# Side-chain substitutions in a nanobody against a DUF2442 protein

The target is a DUF2442 domain-containing protein from Clostridium perfringens.

Target sequence: MINNISIYKNYILKIEMNNNEVKYFNVEPYLEFGDFKILKDKNKFKDFEVDELEGINWLNGVLCLSKDTLLKNSYYDD

Starting nanobody, numbered sequentially along the chain: QVQLQESGGGLVQAGGSLRLSCAASGSIPDDIPAGWYRQAPGKQREFVAISSGNFIAYAGSVKGRFTISRDNAKNTVYLQMNSLEPEDTAVYYCNVYKDKVDYWGQGTQVTVSA

The predicted pose of the binder on its target:
């Protein structure tokens, strides 16, 4: 269960879980692919919405990541 | 260099399903980005789906209806399209990003009738 998603820094998403765990997902490696290049603009990268399935949407739904993708690519900070 | 060939397009009624395939002439290991774009008449080519390892992304208009998958042993990328709508009518293009080069297929036509 994801409680909140915010920008940690640069292209790293901070994912706050309901169980007080915090995970991070670095999106930067994927910004070279197709329409994800648009998100190199940090104003567009920060302008996202979390949908009802706890996925993330950019550009009014043009680019979407599922909750599963977010969690599978996220890591804990030591 | 990679050559890509799409297949599986055709005419289908709204609510139906199609499975597109993209066969690559060379190796496309799981971590090599591979995906699908589409272009309807009079519109710009738009992103549909991409797969690179654990990273899987979709256009919001197809999320929940389309599923990208890969068979790396066959160097093939798939797009399972369910609950098709007339708005999904387009030429669908396979794309692979390898060694900093984008490779594109010739496209396969998908037509969804009301």
């Amino acid at each position: 269960m994801i409680n909140n998603i915010s920008i940690y820094k640069n292209y790293i998403l901070k994912i706050e879980m309901n169980n007080n765990e915090v995970k991070y997902f670095n999106v930067e490696p994927y910004l070279e692919f197709g329409d994800f290049k648009i998100l190199k603009d940090k104003n567009k990268f920060k302008d996202f919405e979390v949908d009802e399935l706890e996925g993330i949407n950019w550009l009014n739904g043009v680019l979407c990541l599922s909750k599963d993708t977010l969690l599978k690519n996220s890591y804990y900070d030591d | 260099q990679v050559q890509l060939q799409e297949s599986g397009g055709g005419l289908v009624q709204a609510g139906g399903s199609l499975r597109l395939s993209c066969a690559a002439s060379g190796s496309i290991p799981d971590d090599i980005p591979a995906g699908w774009y589409r272009q309807a008449p009079g519109k710009q080519r738009e992103f549909v789906a991409i797969s690179s390892g654990n990273f899987i992304a979709y256009a919001g208009s197809v999320k929940g209806r389309f599923t990208i998958s890969r068979d790396n042993a066959k160097n093939t990328v798939y797009l399972q399209m369910n609950s098709l709508e007339p708005e999904d009518t387009a030429v669908y293009y396979c794309n692979v990003y390898k060694d900093k080069v984008d490779y594109w297929g010739q496209g396969t036509q998908v037509t969804v009738s009301a």

All structures and binding effects described here are computed predictions, not measurements.

## Step 1: N54G

The N54G variant is predicted to bind less tightly than the starting design. N54, in the binder's CDR2 loop, rests against target K72 and hydrogen-bonds through its backbone to target N73. With glycine, no reliable binding geometry emerges. Losing the side chain and making the backbone more flexible may both contribute. N54 stays.

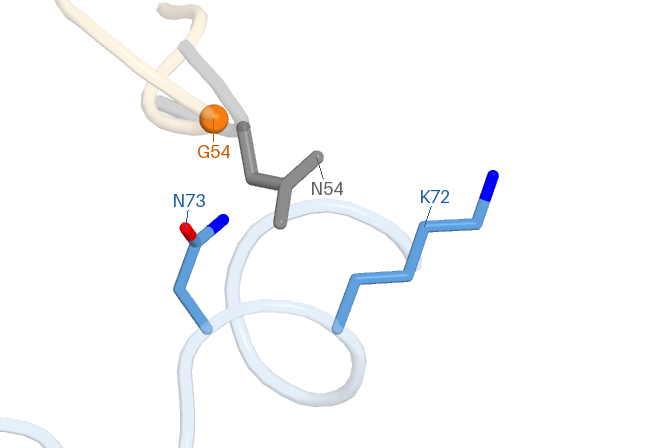
N54G beside target K72 and N73, with the old side chain in gray, the new residue in orange and the target's residues in blue. Here and below, any dashes link polar atoms that lie close in one sampled model; the discussion ignores those that don't recur across predictions.

## Step 2: P33W

The modelled interaction of the P33W variant keeps about the strength of the starting design. The CDR1 proline touches target F33, and the larger tryptophan reaches target Y30 as well. However, binder F47 loses contact with target D35 and F36, and binder I50 with target F33. Gains and losses seem to cancel, and proline is retained.

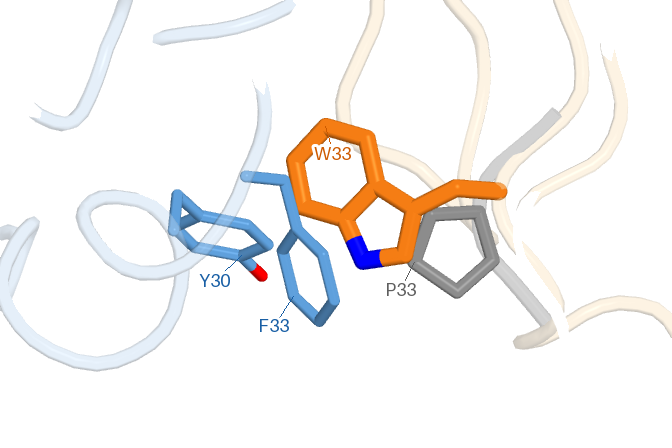
P33W with target Y30 and F33.

## Step 3: F55E

After F55E, the binder is expected to hold the target far more loosely than the starting design does. The CDR2 phenylalanine nestles among target F25, Y30, F36 and L65, while the glutamate variant cannot be placed with confidence. A carboxylate is costly to strip of water and probably finds little compensation among these largely nonpolar groups. F55 stays.

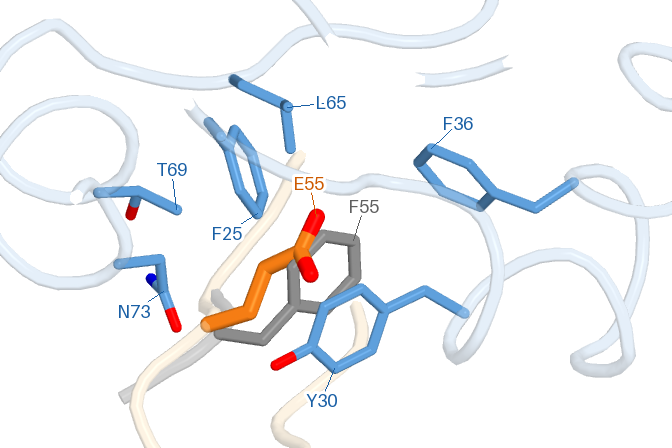
F55E laid onto the earlier design's pose, with target F25, Y30, F36, L65, T69 and N73.

## Step 4: F55V

Predicted affinity after F55V is greatly reduced from that of the starting design, and the position of the binder becomes uncertain. Valine is hydrophobic but short and branched, and is unlikely to span target F25, Y30, F36 and L65 as the ring does. Nonpolar character alone appears insufficient, so phenylalanine remains.

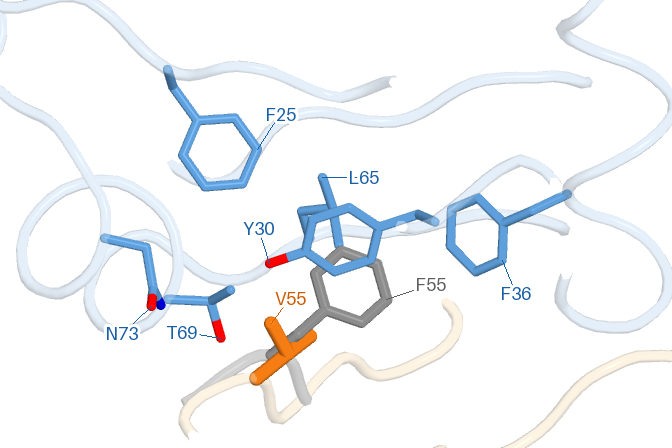
F55V among target F25, Y30, F36, L65, T69 and N73.

## Step 5: Y58E

By prediction, the Y58E variant should bind far more tightly than the starting design. Tyrosine and glutamate at this CDR2 position make the same backbone-to-backbone hydrogen bond with C64, in a strand of the target. The contacts therefore do not explain the gain. The variant becomes the best design so far.

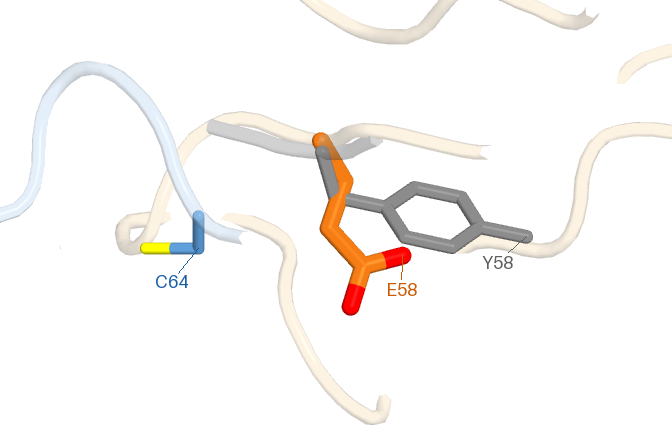
Y58E next to target C64.

## Step 6: S52N

The computed interaction of the S52N variant loses much strength against the best design so far. The CDR2 serine only grazes target Y30 and F33, and asparagine yields no dependable arrangement of the complex. Its short side chain may bring a polar amide up to the two rings without offering them much nonpolar surface. The substitution is dropped.

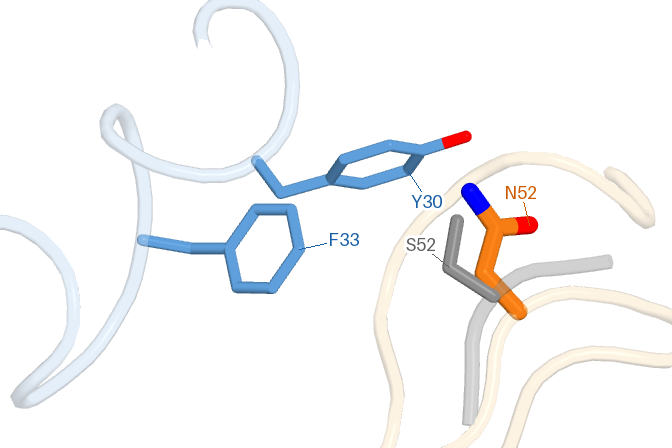
S52N laid onto the earlier design's pose, near target Y30 and F33.

## Step 7: S52Y

After S52Y, the binder is predicted to hold the target more tightly than the best design so far does. Tyrosine lies against target Y30 and F33, which serine scarcely reached, although binder F55 gives up a contact it had been making with F33. A longer side chain with more nonpolar surface plausibly covers these rings better than serine or asparagine can. Y52 is carried forward with E58.

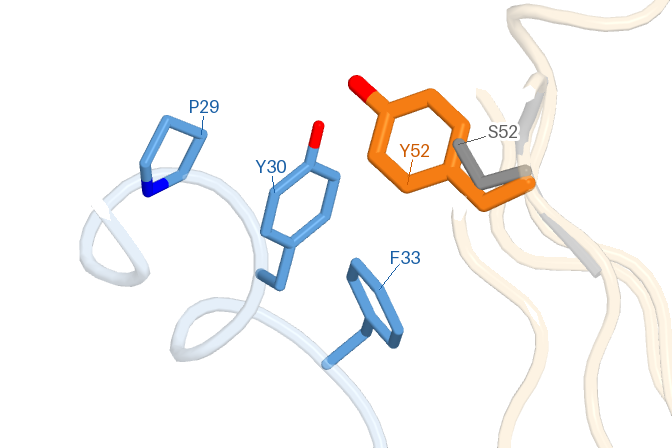
S52Y with target P29, Y30 and F33.

## Step 8: Y52K, E58M and V101R

Expected affinity after Y52K, E58M and V101R together is improved over the best design so far. Lysine keeps the contacts with target Y30 and F33, presumably through its methylene chain, and its charge could also interact with aromatic faces. Methionine preserves the backbone bond to target C64, and binder K63 gains a contact with that residue. In CDR3, neither valine nor arginine at 101 touches the target consistently.

No single substitution can be credited, but position 52 evidently need not be aromatic, nor position 58 acidic. All three are carried forward.

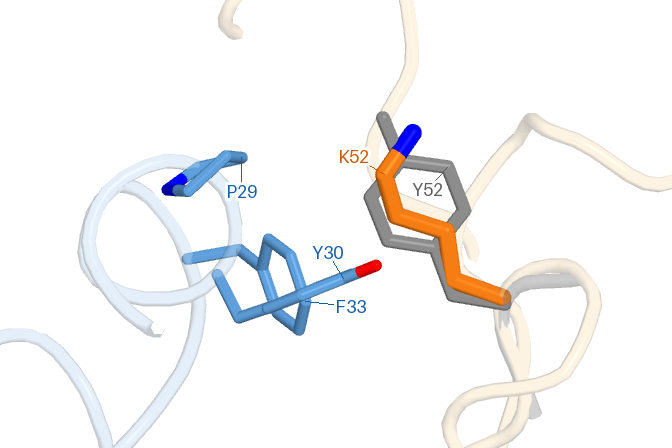
Y52K with target P29, Y30 and F33.

## Step 9: P33W

In this background, the P33W variant is modelled as binding far less tightly than the best design so far. Tryptophan keeps proline's contact with target F33, adds target Y30 and hydrogen-bonds to target E32, but binder K52 loses its contact with F33.

As in step 2, the bulky ring seems to gain its place at a neighbor's expense. The trade was even there and is costly here, perhaps because K52 now relies on the same two target rings. Proline stays.

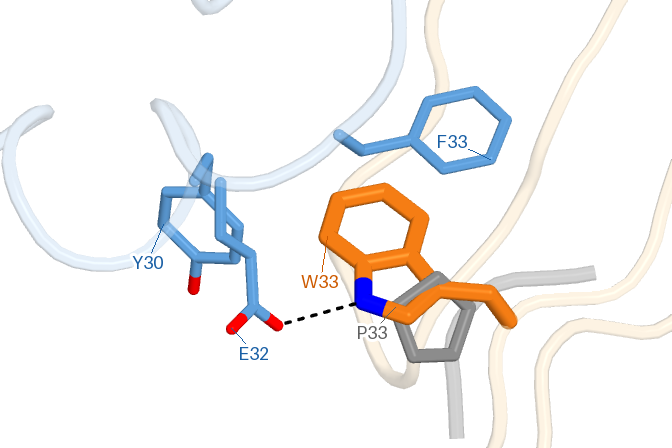
P33W with target Y30, E32 and F33.

## Step 10: A59Y

The predicted interaction of the A59Y variant is about as strong as that of the best design so far. The CDR2 alanine only brushes target G61, V62 and C64, whereas tyrosine settles against V62. The position has room for a ring, but the extra contact brings no clear benefit, and alanine is kept.

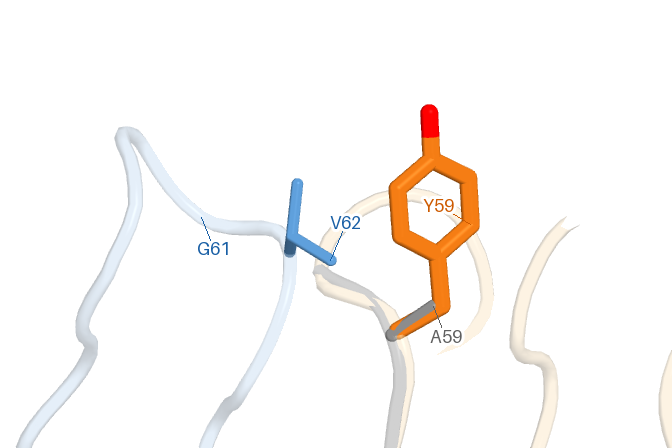
A59Y beside target G61 and V62.

## Step 11: F55H, I56K and Y97L

After F55H, I56K and Y97L, the binder is expected to hold the target far more loosely than the best design so far does, and no trustworthy placement is found. Histidine puts a smaller, more polar ring where binder F55 meets the target's hydrophobic cluster. Lysine adds charge at binder position 56, whose backbone bonds to target T69. Leucine removes the CDR3 tyrosine that lies against target E32 and F33 and hydrogen-bonds to the E32 backbone. Any of these could be responsible, and none is kept.

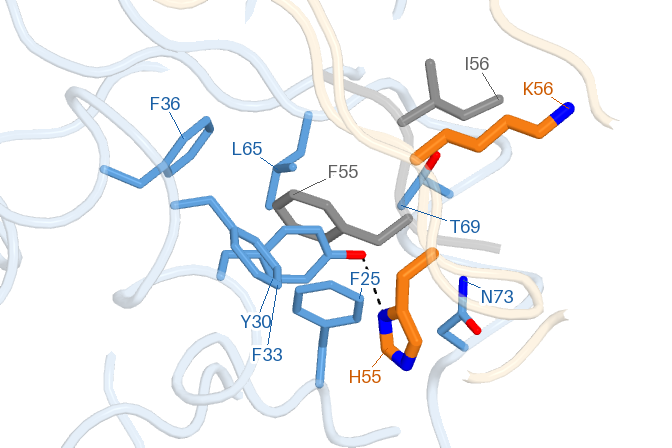
F55H and I56K with target F25, Y30, F33, F36, L65, T69 and N73.

## Step 12: F55V

Computed affinity after F55V is greatly reduced relative to the best design so far. This time valine can be located: it still touches target F25 and Y30, but exchanges target F36 and L65 for the polar T69 and N73. This supports the inference from step 4 that a large nonpolar side chain is needed to engage the whole cluster. F55 remains.

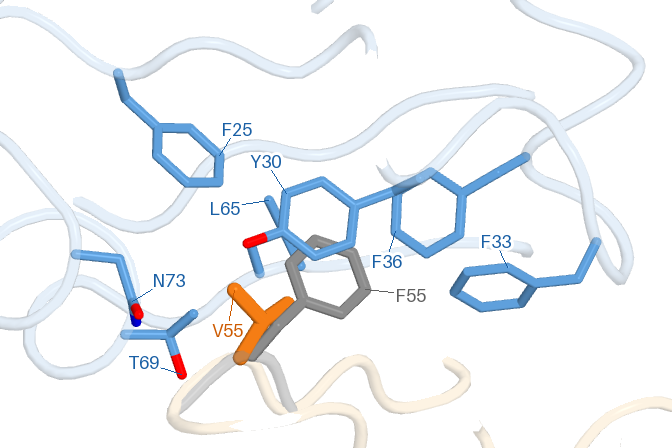
F55V among target F25, Y30, F33, F36, L65, T69 and N73.

## Step 13: I50N

The I50N variant is predicted to bind far less tightly than the best design so far. Both isoleucine and asparagine at this CDR2 position touch target F33, so the difference probably lies in the nature of the contact. A hydrocarbon suits a phenyl ring, whereas an amide gives up hydrogen bonds to water for little return. Isoleucine is retained.

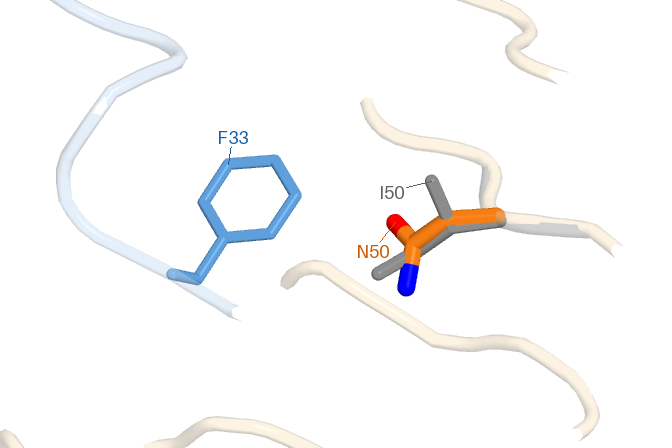
I50N against target F33.

## Step 14: N54Q, I56E and A59P

The modelled interaction of the variant with N54Q, I56E and A59P is much weaker than that of the best design so far, and its geometry is unresolved. Glutamine lengthens the binder side chain beside target K72, and glutamate brings a charge near target T69. Proline restricts the binder backbone between M58 and G60, which pair with the backbones of target C64 and G61. The effects cannot be separated, and all three are dropped.

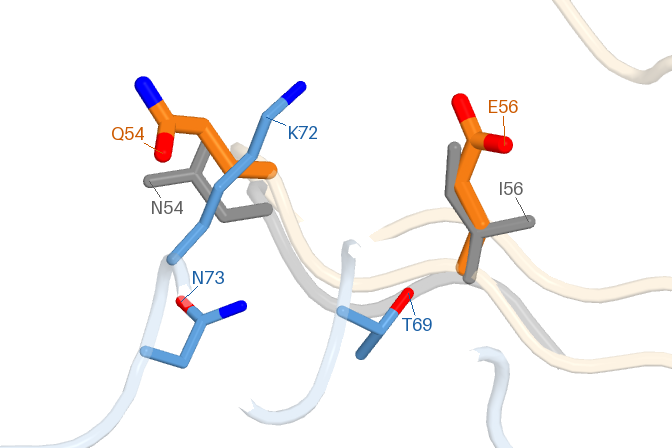
N54Q and I56E with target T69, K72 and N73.

## Step 15: I56D

After I56D, the binder is predicted to hold the target far more loosely than the best design so far does. The backbone hydrogen bond to target T69 survives, while binder K63 loses its contact with target C64. These contacts hardly account for so large an effect. The branched, nonpolar isoleucine may help CDR2 keep its shape in a way aspartate cannot. I56 stays.

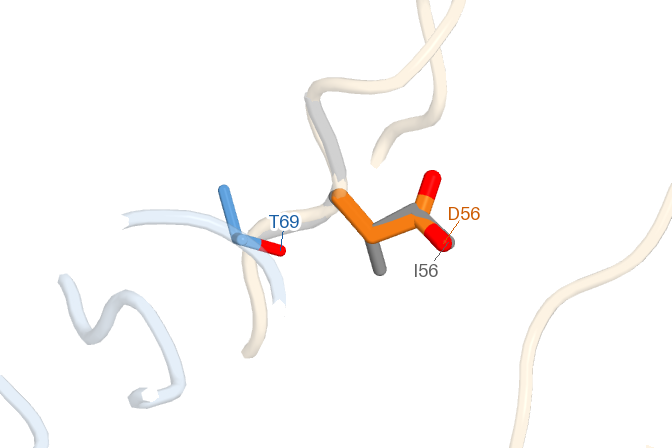
I56D next to target T69.

## Step 16: N54L

Expected affinity after N54L is essentially unchanged from the best design so far. Leucine reproduces both the contact with target K72 and the backbone hydrogen bond to target N73. Taken with the glycine result, this suggests that having a side chain of about this size matters more than the amide. With no gain, asparagine is kept.

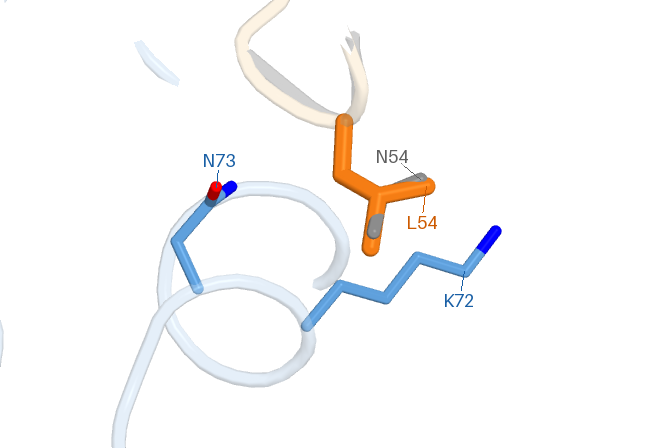
N54L beside target K72 and N73.

## Step 17: I50Y, I56L and Y97N

The variant with I50Y, I56L and Y97N should, by computation, bind far less tightly than the best design so far. Tyrosine at 50 reaches beyond target F33 to Y30 and F36 and hydrogen-bonds to the Y30 backbone. Leucine keeps the backbone bond to target T69. In the binder's framework, Y37 regains a hydrogen bond to the backbone of target D35, and F47 again touches that residue.

Asparagine at 97 still meets target F33 but loses both the contact and the hydrogen bond with target E32. That loss may outweigh the additions, or the larger residue at 50 may fit poorly. The cause is not isolated, and the variant is set aside.

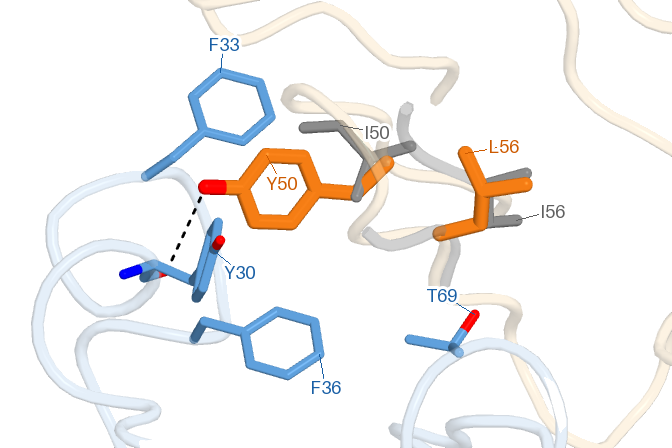
I50Y and I56L with target Y30, F33, F36 and T69.

## Step 18: I50E, N54L and Y97D

The predicted interaction of the variant with I50E, N54L and Y97D loses much strength against the best design so far, and no convincing complex forms. N54L was tolerated alone, so suspicion falls on the other two substitutions. Both put carboxylates where binder side chains covered target F33, and D97 could also be repelled by target E32. None is adopted.

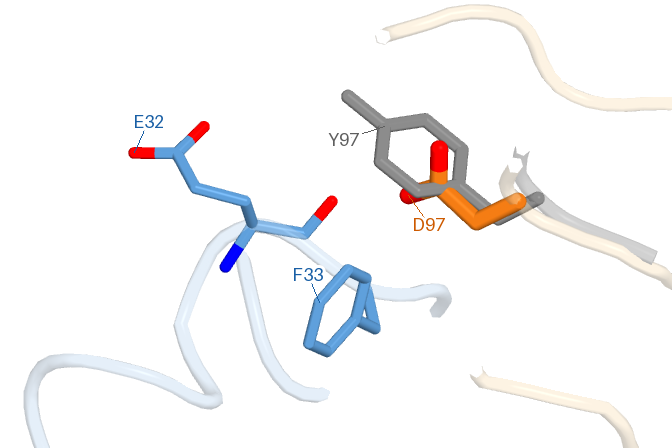
Y97D near target E32 and F33.

## The final design

The best design overall comes from step 8 and differs from the start by S52K, Y58M and V101R. It is predicted to bind far more tightly than the starting nanobody, with a confidently modelled interface.

Final sequence: QVQLQESGGGLVQAGGSLRLSCAASGSIPDDIPAGWYRQAPGKQREFVAISKGNFIAMAGSVKGRFTISRDNAKNTVYLQMNSLEPEDTAVYYCNVYKDKRDYWGQGTQVTVSA

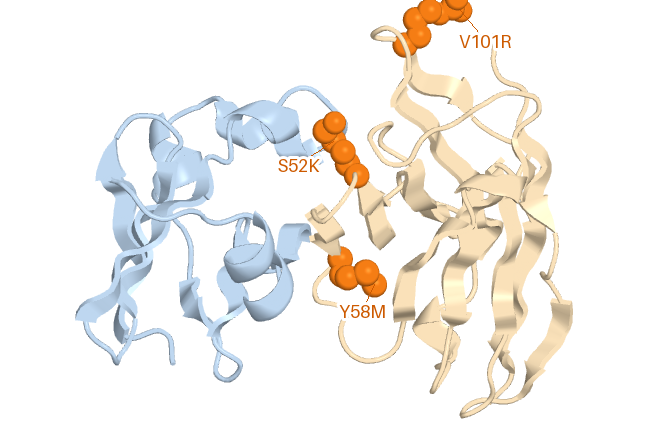
The whole final complex, with the target in pale blue, the binder in pale orange and the side chains that differ from the start as orange spheres.

## What this target wants from a binder

The predictions favor close, largely nonpolar coverage of the target's aromatic residues, mostly by CDR2. At binder position 55 they favor phenylalanine, set among target F25, Y30, F36 and L65. Around target F33, they favor a compact proline at 33, a hydrophobic isoleucine at 50 and a long side chain such as lysine or tyrosine at 52. Binder Y97 completes this group and engages target E32, although it is only ever replaced alongside other residues.

Backbone hydrogen bonds from binder positions 54, 56, 58 and 60 reach target N73, T69, C64 and G61, respectively. Side chains still matter here: the predictions accept asparagine or leucine at 54, favor isoleucine at 56, and prefer the designs with glutamate or methionine at 58 for reasons the contacts leave open. Position 59 accepts alanine or tyrosine. Binder F47 against target L63, binder A57 against target F36 and a salt bridge from binder K63 to target D51 also feature in the modelled interface, but their importance is untested.

The predictions disfavor a small or acidic residue at 55, asparagine at 50 or 52, glycine at 54, aspartate at 56, and tryptophan at 33 in the final background. Added contacts are no guarantee of better predicted binding, especially when they displace a neighbor from the target's aromatic rings.